# Antibody Fv designs against a Bryobacterales DNA polymerase beta domain-containing protein

Target sequence: MTLASGIEVSLESLAAICSRYRIRELAVFGSAARGDMRPGSDVDILVEFEPGTHPGLGFFRLEEELSELFGRRVDLGRKSLLKPLVRPSVLRDAVVLYAA

Starting Fv: VH: EVQLQESGPSLVKPSQTLSLTCSVTGDIVSGHRWSWIRKFPGNKLEYMGYINKLLQEVYHPSLKSRISITRDTSKNQHYLQLSSVTTEDTATYYCANGNMRYWGEGTLVTVSA VL: DIVLTQSPATLSVTPGDSVSLSCRASQSINSDLHWYQQKSHESPRLLIKYASKLLSGIPSRFSGSGSGTDFTLSINSVETEDFGMYFCQQTLTLALTFGGGTKLEIK

Predicted complex (target, then binder):
């Protein structure tokens, strides 16, 4: 799949990563989702884990694996921790790439 | 190149709130994750927590009730607040970027009556 | 919390010696172990990520190995600039625990 930013991502590889980390949903948001990324910018990723998933289990490792997959540095955020004030604007731009 | 510099008081009284500023140059504070770490006497390092670009905060469980990490995009700064300090909070405080490759110089904060 | 135990606490060597520093975790952390150097009056510097991935700009005399609970930082032919503290850090959990450090000093 090719994002609006031109970044190509194997959805099969993404699904394998998401399954290993017990991710229920993964989305791209921000400039990578809108197609207005500056050169060298990070890819903004939003994840929601399955209920009961250990919060520190591989969070930084997951970010590194996603960075390798996207060919760009990934900035990983958690959907369940979105504050109410910012939630609508973040989700407005979000493009879901994986749902369990 | 990203540069970070801590600033704030070097002496704080017990029960007060410790407030530190991290000034960032060479990058935009709102675009990244920013961490705070402290080093106690005896060279013991403790990861305190971070704030990410979505304003999500993750804190060490032992500090969760007393810690706040915030940022100000217009000043390109992020901040640490630690309330109800005791002498056990005496440490050198560092700010760092999200992957902890770039660290500030550190600032020694002493908690003493 | 995961406890990281570094040994020895102090290692005294002559420049040119090859050395190994140990970090042992209280439970398996896979390869989520990172190594930092901190020289006197300086901030920590990240050397190695994920047990064995050397950061760009770090001299090739540094290497890391291990997985699970036992990890090693090796310095082949220590140089005078290498003296200082070395810390390991785990990132498997969000506590991001650091080891107690090993002081590398001139004999």
């Amino acid at each position: 799949m090719t994002l609006a930013s031109g970044i190509e991502v194997s959805l099969e590889s993404l699904a394998a990563i998401c399954s290993r980390y017990r991710i229920r949903e993964l989305a791209v948001f921000g400039s990578a989702a809108r197609g207005d990324m500056r050169p060298g910018s990070d890819v903004d990723i939003l994840v929601e884990f399955e209920p009961g998933t250990h919060p520190g289990l591989g969070f930084f490792r997951l970010e590194e694996e996603l960075s390798e997959l996207f060919g760009r540095r990934v900035d990983l955020g958690r959907k369940s921790l979105l504050k109410p004030l910012v939630r609508p604007s973040v989700l407005r731009d979000a493009v879901v790439l994986y749902a369990a | 190149e990203v540069q970070l510099q801590e600033s704030g008081p070097s002496l704080v009284k017990p029960s007060q709130t410790l407030s530190l500023t991290c000034s960032v140059t060479g990058d935009i504070v709102s675009g990244h994750r920013w961490s705070w770490i402290r080093k106690f006497p005896g060279n013991k390092l403790e990861y305190m927590g971070y704030i990410n670009k979505l304003l999500q905060e993750v804190y060490h469980p032992s500090l969760k009730s007393r810690i706040s990490i915030t940022r100000d995009t217009s000043k390109n700064q992020h901040y640490l607040q630690l309330s109800s300090v005791t002498t056990e909070d005496t440490a050198t405080y560092y700010c760092a970027n999200g992957n902890m490759r770039y660290w500030g110089e550190g600032t020694l904060v002493t908690v003493s009556a | 919390d995961i406890v990281l135990t570094q040994s020895p606490a102090t290692l005294s060597v002559t420049p040119g010696d090859s050395v190994s520093l140990s970090c042992r975790a209280s439970q398996s952390i896979n390869s989520d172990l990172h190594w930092y150097q901190q020289k006197s009056h300086e901030s920590p510097r990240l050397l190695i990520k994920y047990a064995s991935k050397l950061l760009s700009g770090i001299p090739s005399r540094f290497s890391g190995s291990g997985s699970g609970t036992d990890f090693t930082l090796s310095i082949n032919s220590v140089e005078t600039e290498d003296f200082g503290m070395y810390f390991c850090q785990q990132t498997l959990t969000l506590a991001l625990t650091f080891g107690g450090g090993t002081k590398l000093e001139i004999k």

The site combined a strand surface around target D44 and D75, a helix carrying F60, R61, E63 and E64, and neighbouring loops. At the start, heavy CDR-H2 lay against the strands, while the light chain and heavy R33 met the helix. Numbering runs sequentially along each chain.

Every structure and binding effect described here was computed, not measured. Each design was made from, and compared with, the best one so far, called the template.

## Heavy Q56S

Heavy Q56S ranked worse than the starting Fv and gave no reliable pose. The glutamine had hydrogen-bonded to the backbone of target R78 and packed against R78 and L81. Serine was probably too short to do either.

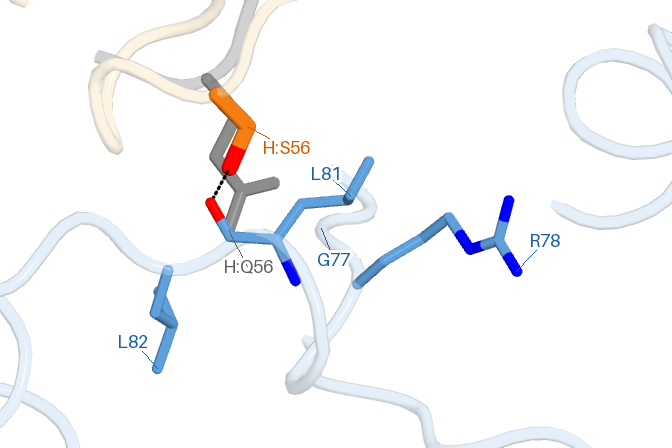
Heavy Q56S near target G77, R78, L81 and L82, with the old side chain gray, the new one orange and target residues blue. Each close-up shows one of several predicted models, with close polar atoms joined by dashes; some don't hold up in repeat predictions, and the text doesn't count them.

## Heavy L54V and E57L

With heavy L54V and E57L, predicted binding was weaker and the Fv could not be placed confidently. Heavy L54 had rested on target F29, and heavy E57 had paired with target K83. Valine has less reach and leucine no charge, so either change could have been responsible.

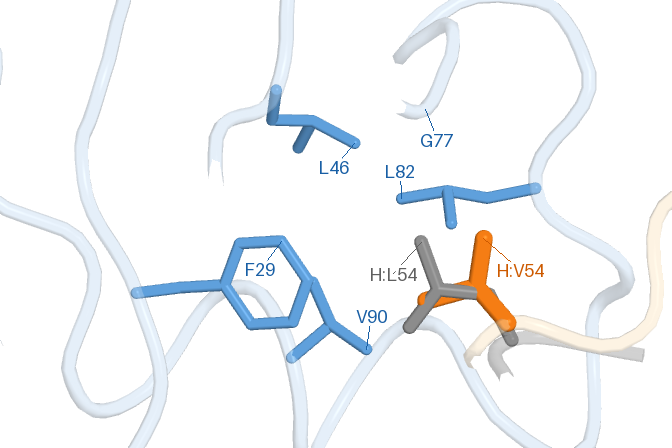
Heavy L54V with target F29, L46, G77, L82 and V90.

## Heavy L55Y

Heavy L55Y ranked higher and became the template. Leucine had only grazed target K83, whereas tyrosine hydrogen-bonded to it through its own backbone, suggesting that the ring helped by settling the loop. Elsewhere, the heavy S30 backbone bonded to target R73, and heavy K53 stopped packing on target D75.

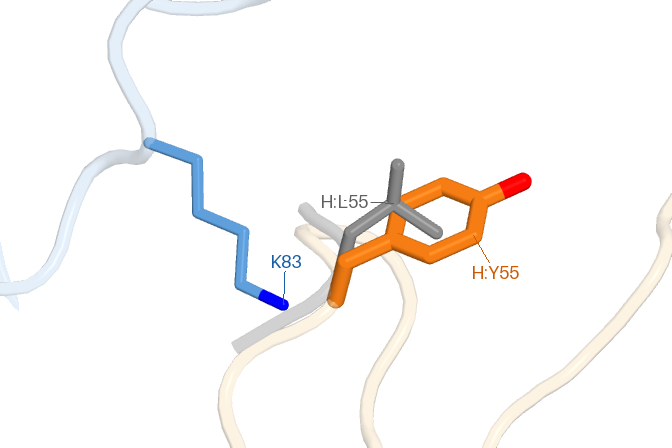
Heavy L55Y beside target K83.

## Light T93I

Light T93I left the ranking essentially unchanged and was not kept. Both side chains merely brushed target L57, so the added hydrophobicity apparently had little to work on.

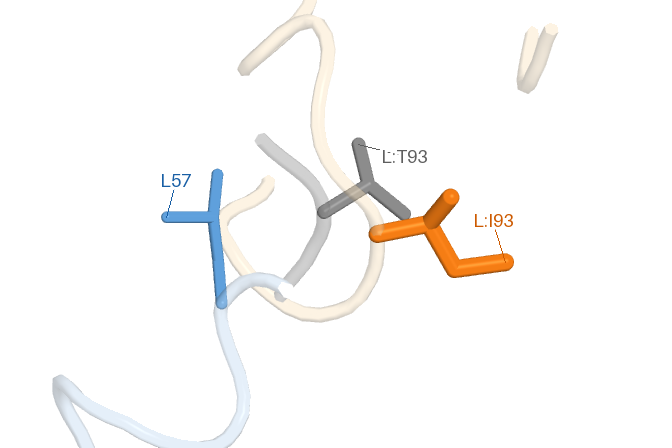
Light T93I beside target L57.

## Heavy R33K

The heavy R33K design was predicted to bind more tightly and was carried forward. Like arginine, lysine packed on target F60 and formed a salt bridge with E63, so the contacts did not explain the gain.

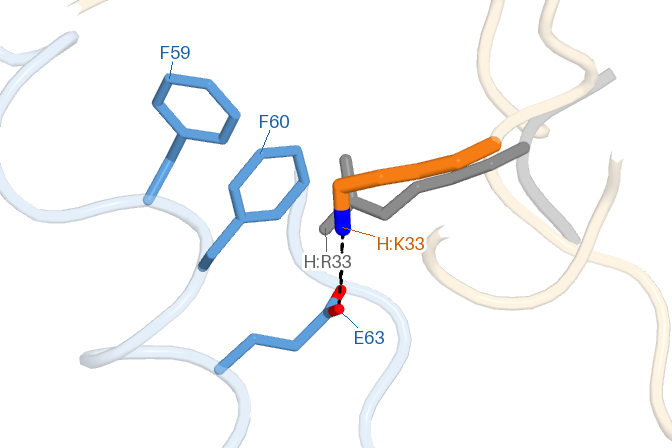
Heavy R33K with target F59, F60 and E63.

## Heavy G31R and light T91P

Together, heavy G31R and light T91P ranked lower. The arginine made only glancing contact with target D42 and D75. The proline gave up threonine's packing on target F60 for packing on L57 and backbone hydrogen bonds with L57 and G58.

Heavy K33 gained a salt bridge to target D75, but hydrogen bonds from heavy S30, heavy N99 and light Y50 to target R73, E63 and F60, respectively, disappeared. The rearrangement seemed to cost more than it returned.

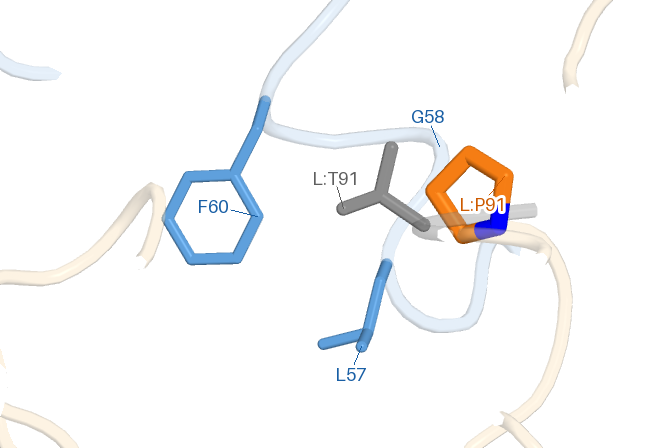
Light T91P with target L57, G58 and F60.

## Heavy I28L and L54F

Predicted binding was stronger with heavy I28L and L54F, and both entered the template. Heavy position 28 had no stable contact before or after. Where heavy L54 had packed only on target F29, phenylalanine also covered D44, D75, L76 and G77.

That broad ring contact was the likelier source of the gain, though the changes were not tested separately. The pose also shifted, and the backbone hydrogen bond to target R73 passed from heavy S30 to heavy G31.

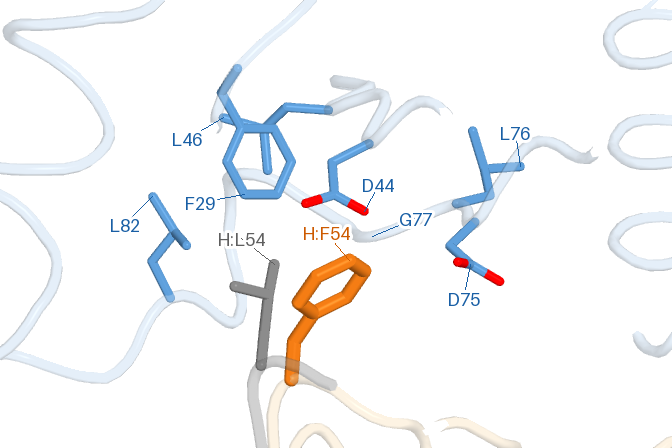
Heavy L54F among target F29, D44, L46, D75, L76, G77 and L82.

## Heavy G98H and light L92T

The design with heavy G98H and light L92T ranked worse. Histidine only skimmed target F60 and R73, and threonine lost the leucine's faint contact with target G56 and G58. Such marginal contacts offered no clear explanation.

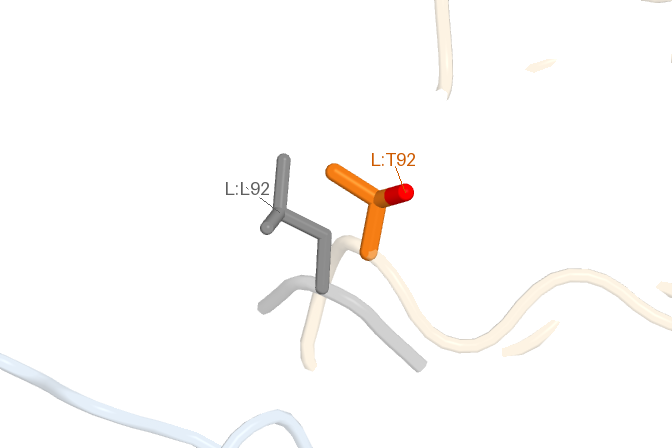
Light L92T, with no target residue near enough to draw.

## Light S31T and D32R

Light S31T with D32R was predicted to bind far more weakly, and no dependable pose emerged. Light S31 had hardly met target R61, but light D32 had packed against it and formed a salt bridge. Facing one arginine with another probably turned attraction into repulsion.

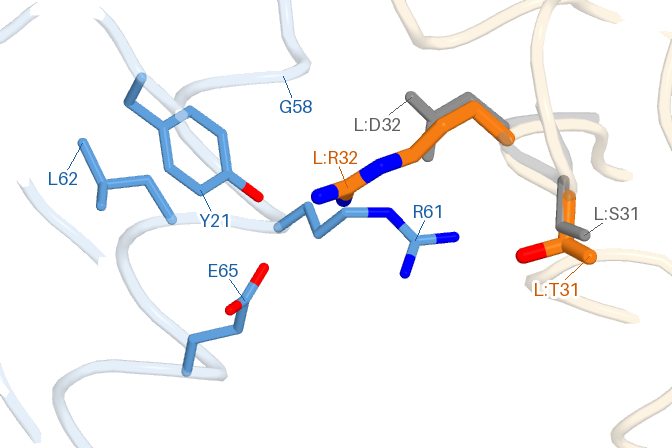
Light D32R and S31T laid onto the template's pose, with target Y21, G58, R61, L62 and E65.

## Light D32W and L94N

Combining light D32W and L94N ranked far lower, again without a trustworthy pose. Tryptophan could not supply the charge that had paired with target R61, and polar asparagine replaced a leucine packed on target G56. The loss of light D32, shared with the previous design, was the main suspect, though never isolated.

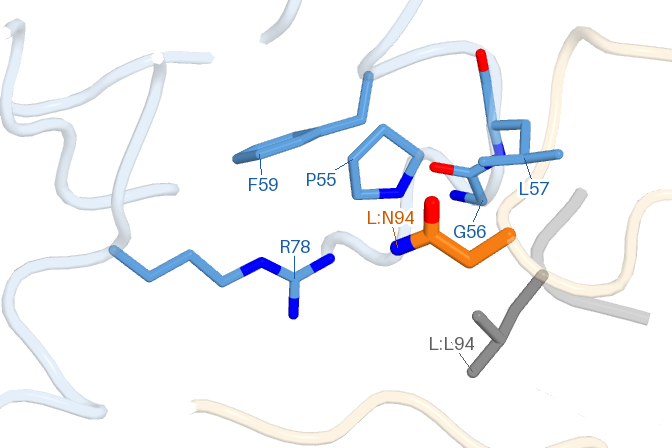
Light L94N laid onto the template's pose, with target P55, G56, L57, F59 and R78.

## Light L94E

Light L94E ranked level with the template and was not adopted. Glutamate kept the packing on target G56 and added a salt bridge to R78. Light T91 gained a backbone hydrogen bond with target L57, while light D32 stopped packing on target R61. The cost of stripping water from the new ion pair may have offset its value.

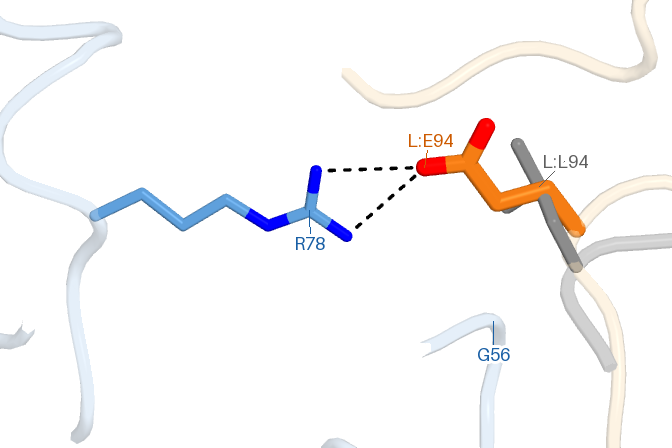
Light L94E with target G56 and R78.

## Heavy K53S and light L94E

Heavy K53S together with light L94E ranked better, and both were kept. Lysine had formed salt bridges with target D44 and D75; serine hydrogen-bonded to both and also bonded to D75 through its backbone. In a shifted pose, light E94 packed on target F59 and F60 and paired with R78.

Heavy D27, L28 and S30 now engaged target R38, while heavy G31 and H32 released target R73 and heavy K33 left target F60. Since light L94E alone had been neutral, the serine appeared necessary, perhaps letting its loop sit closer to the strands.

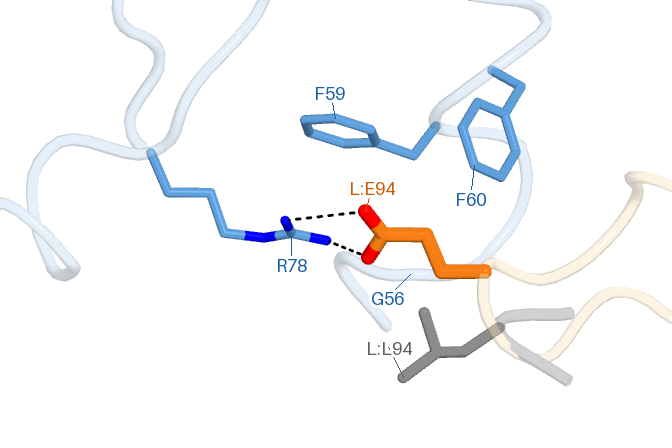
Light L94E with target G56, F59, F60 and R78, the old binder laid onto the new pose.

## Heavy G31L and F54H

Predicted binding was much weaker with heavy G31L and F54H. Leucine packed on target S41, but the glycine's backbone hydrogen bond with D42 was gone. Histidine still touched target F29 and hydrogen-bonded to D44, yet lost the phenylalanine's packing on L46, D75 and G77.

Heavy D27 and S30 also let go of target R38. Poorer filling of the strand surface and a disturbed CDR-H1 could both have contributed.

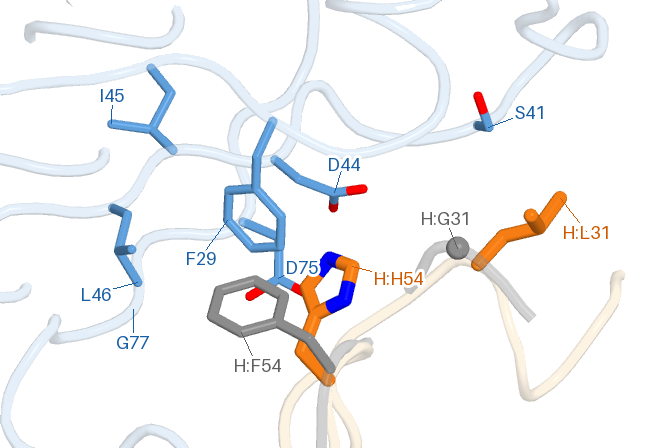
Heavy F54H and G31L with target F29, S41, D44, I45, L46, D75 and G77.

## Light S31T

On its own, light S31T made no real difference to the ranking and was set aside. Threonine turned a slight touch on target R61 into a hydrogen bond, perhaps redundant beside the light D32 salt bridge.

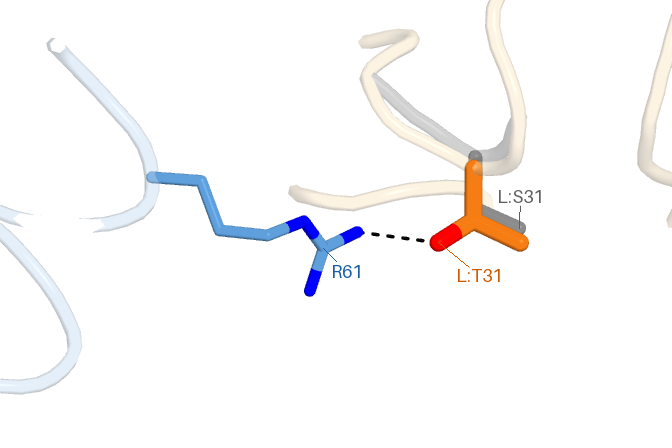
Light S31T beside target R61.

## Light N30D

Predicted binding stayed about the same with light N30D, so the template stood. Asparagine had made no lasting contact, and aspartate, despite its complementary charge, reached only the fringe of target R61.

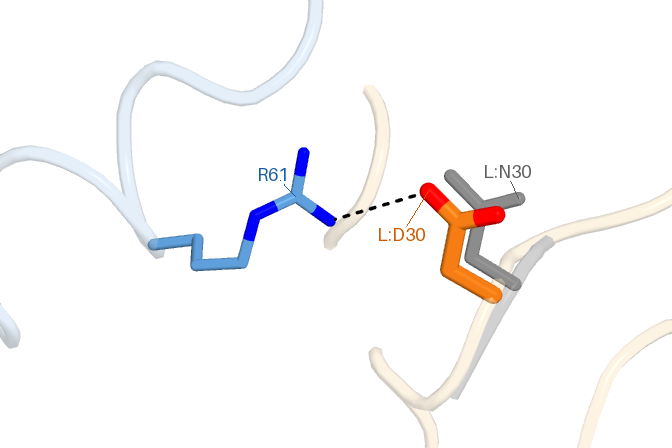
Light N30D near target R61.

## Light L96P

Light L96P ranked about equal to the template and was not retained. Proline packed on target F60 as leucine had, suggesting that either nonpolar side chain sufficed.

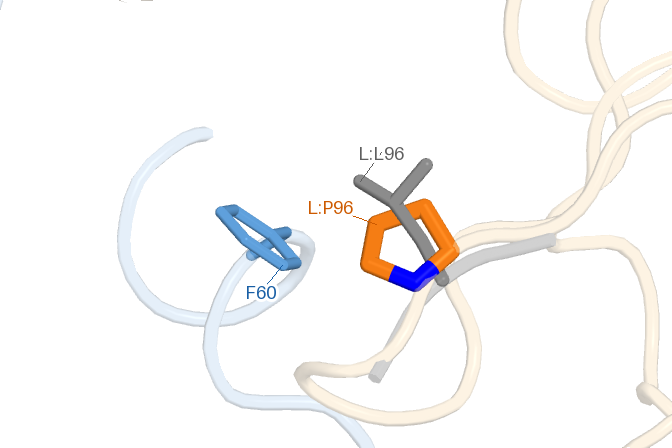
Light L96P against target F60.

## Heavy N99S

Heavy N99S ranked neither higher nor lower and was dropped. Serine lost the asparagine's tenuous contact with target R73, and light K49 came near that like-charged residue, evidently at little cost.

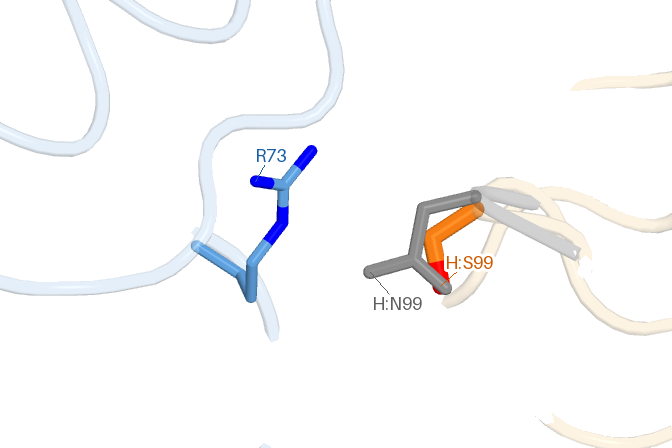
Heavy N99S near target R73.

## Heavy G31D and light S31T

With heavy G31D and light S31T, the Fv was predicted to bind more tightly, and both changes were kept. Aspartate traded the glycine's backbone bond with target D42 for a salt bridge to R38, plus packing and a hydrogen bond with S41. Light T31 again bonded to target R61.

Heavy Y55 also reached target V86 and light E94 formed a backbone bond with target G56, while heavy S30 lost its bond to target R38. Light S31T alone had been neutral, which pointed to the aspartate and its fit to this polar, arginine-bearing loop.

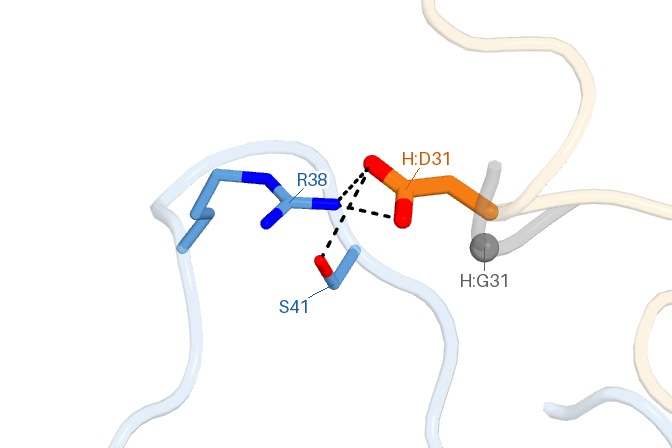
Heavy G31D with target R38 and S41.

## The resulting Fv

This last design was the best overall, ranking far higher than the start with a confidently modelled interface. It carried heavy I28L, G31D, R33K, K53S, L54F and L55Y, with light S31T and L94E.

Final Fv: VH: EVQLQESGPSLVKPSQTLSLTCSVTGDLVSDHKWSWIRKFPGNKLEYMGYINSFYQEVYHPSLKSRISITRDTSKNQHYLQLSSVTTEDTATYYCANGNMRYWGEGTLVTVSA VL: DIVLTQSPATLSVTPGDSVSLSCRASQSINTDLHWYQQKSHESPRLLIKYASKLLSGIPSRFSGSGSGTDFTLSINSVETEDFGMYFCQQTLTEALTFGGGTKLEIK

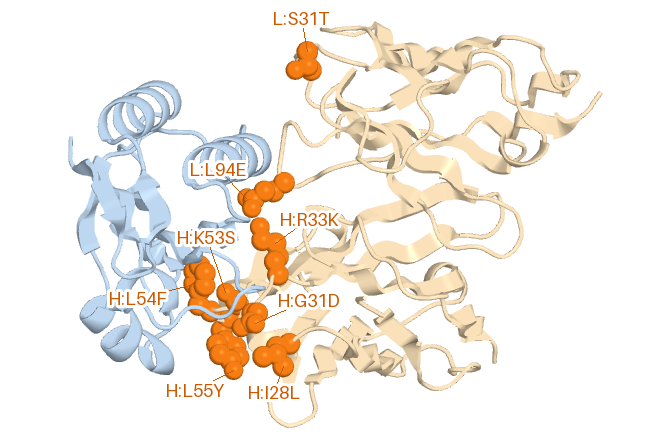
The final complex, with the target pale blue, the binder pale orange and side chains that differ from the start as orange spheres.

## What this target wants

The predictions favored a close-fitting CDR-H2 on the target's strands: a small hydroxyl at heavy 53 for D44 and D75, phenylalanine at heavy 54 over F29 and L46, tyrosine at heavy 55 near K83 and V86, and glutamine at heavy 56 reaching the R78 backbone.

Around that core they favored complementary charges, with heavy D31 facing target R38, heavy K33 facing target E63, heavy E57 facing target K83 and light D32 facing target R61. Light E94 paired with target R78, though it brought no gain alone. Light K49 and K53, never varied, met target E64 and E68. Target F60 was covered by heavy Y50, light T91 and a nonpolar side chain at light 96.

The predictions argued against shortening heavy Q56 and, from paired changes only, against replacing light D32, putting valine or histidine at heavy 54, or putting arginine or leucine at heavy 31. Single changes at the rim, at light 30, 31 and 93 or heavy 99, did little to predicted binding.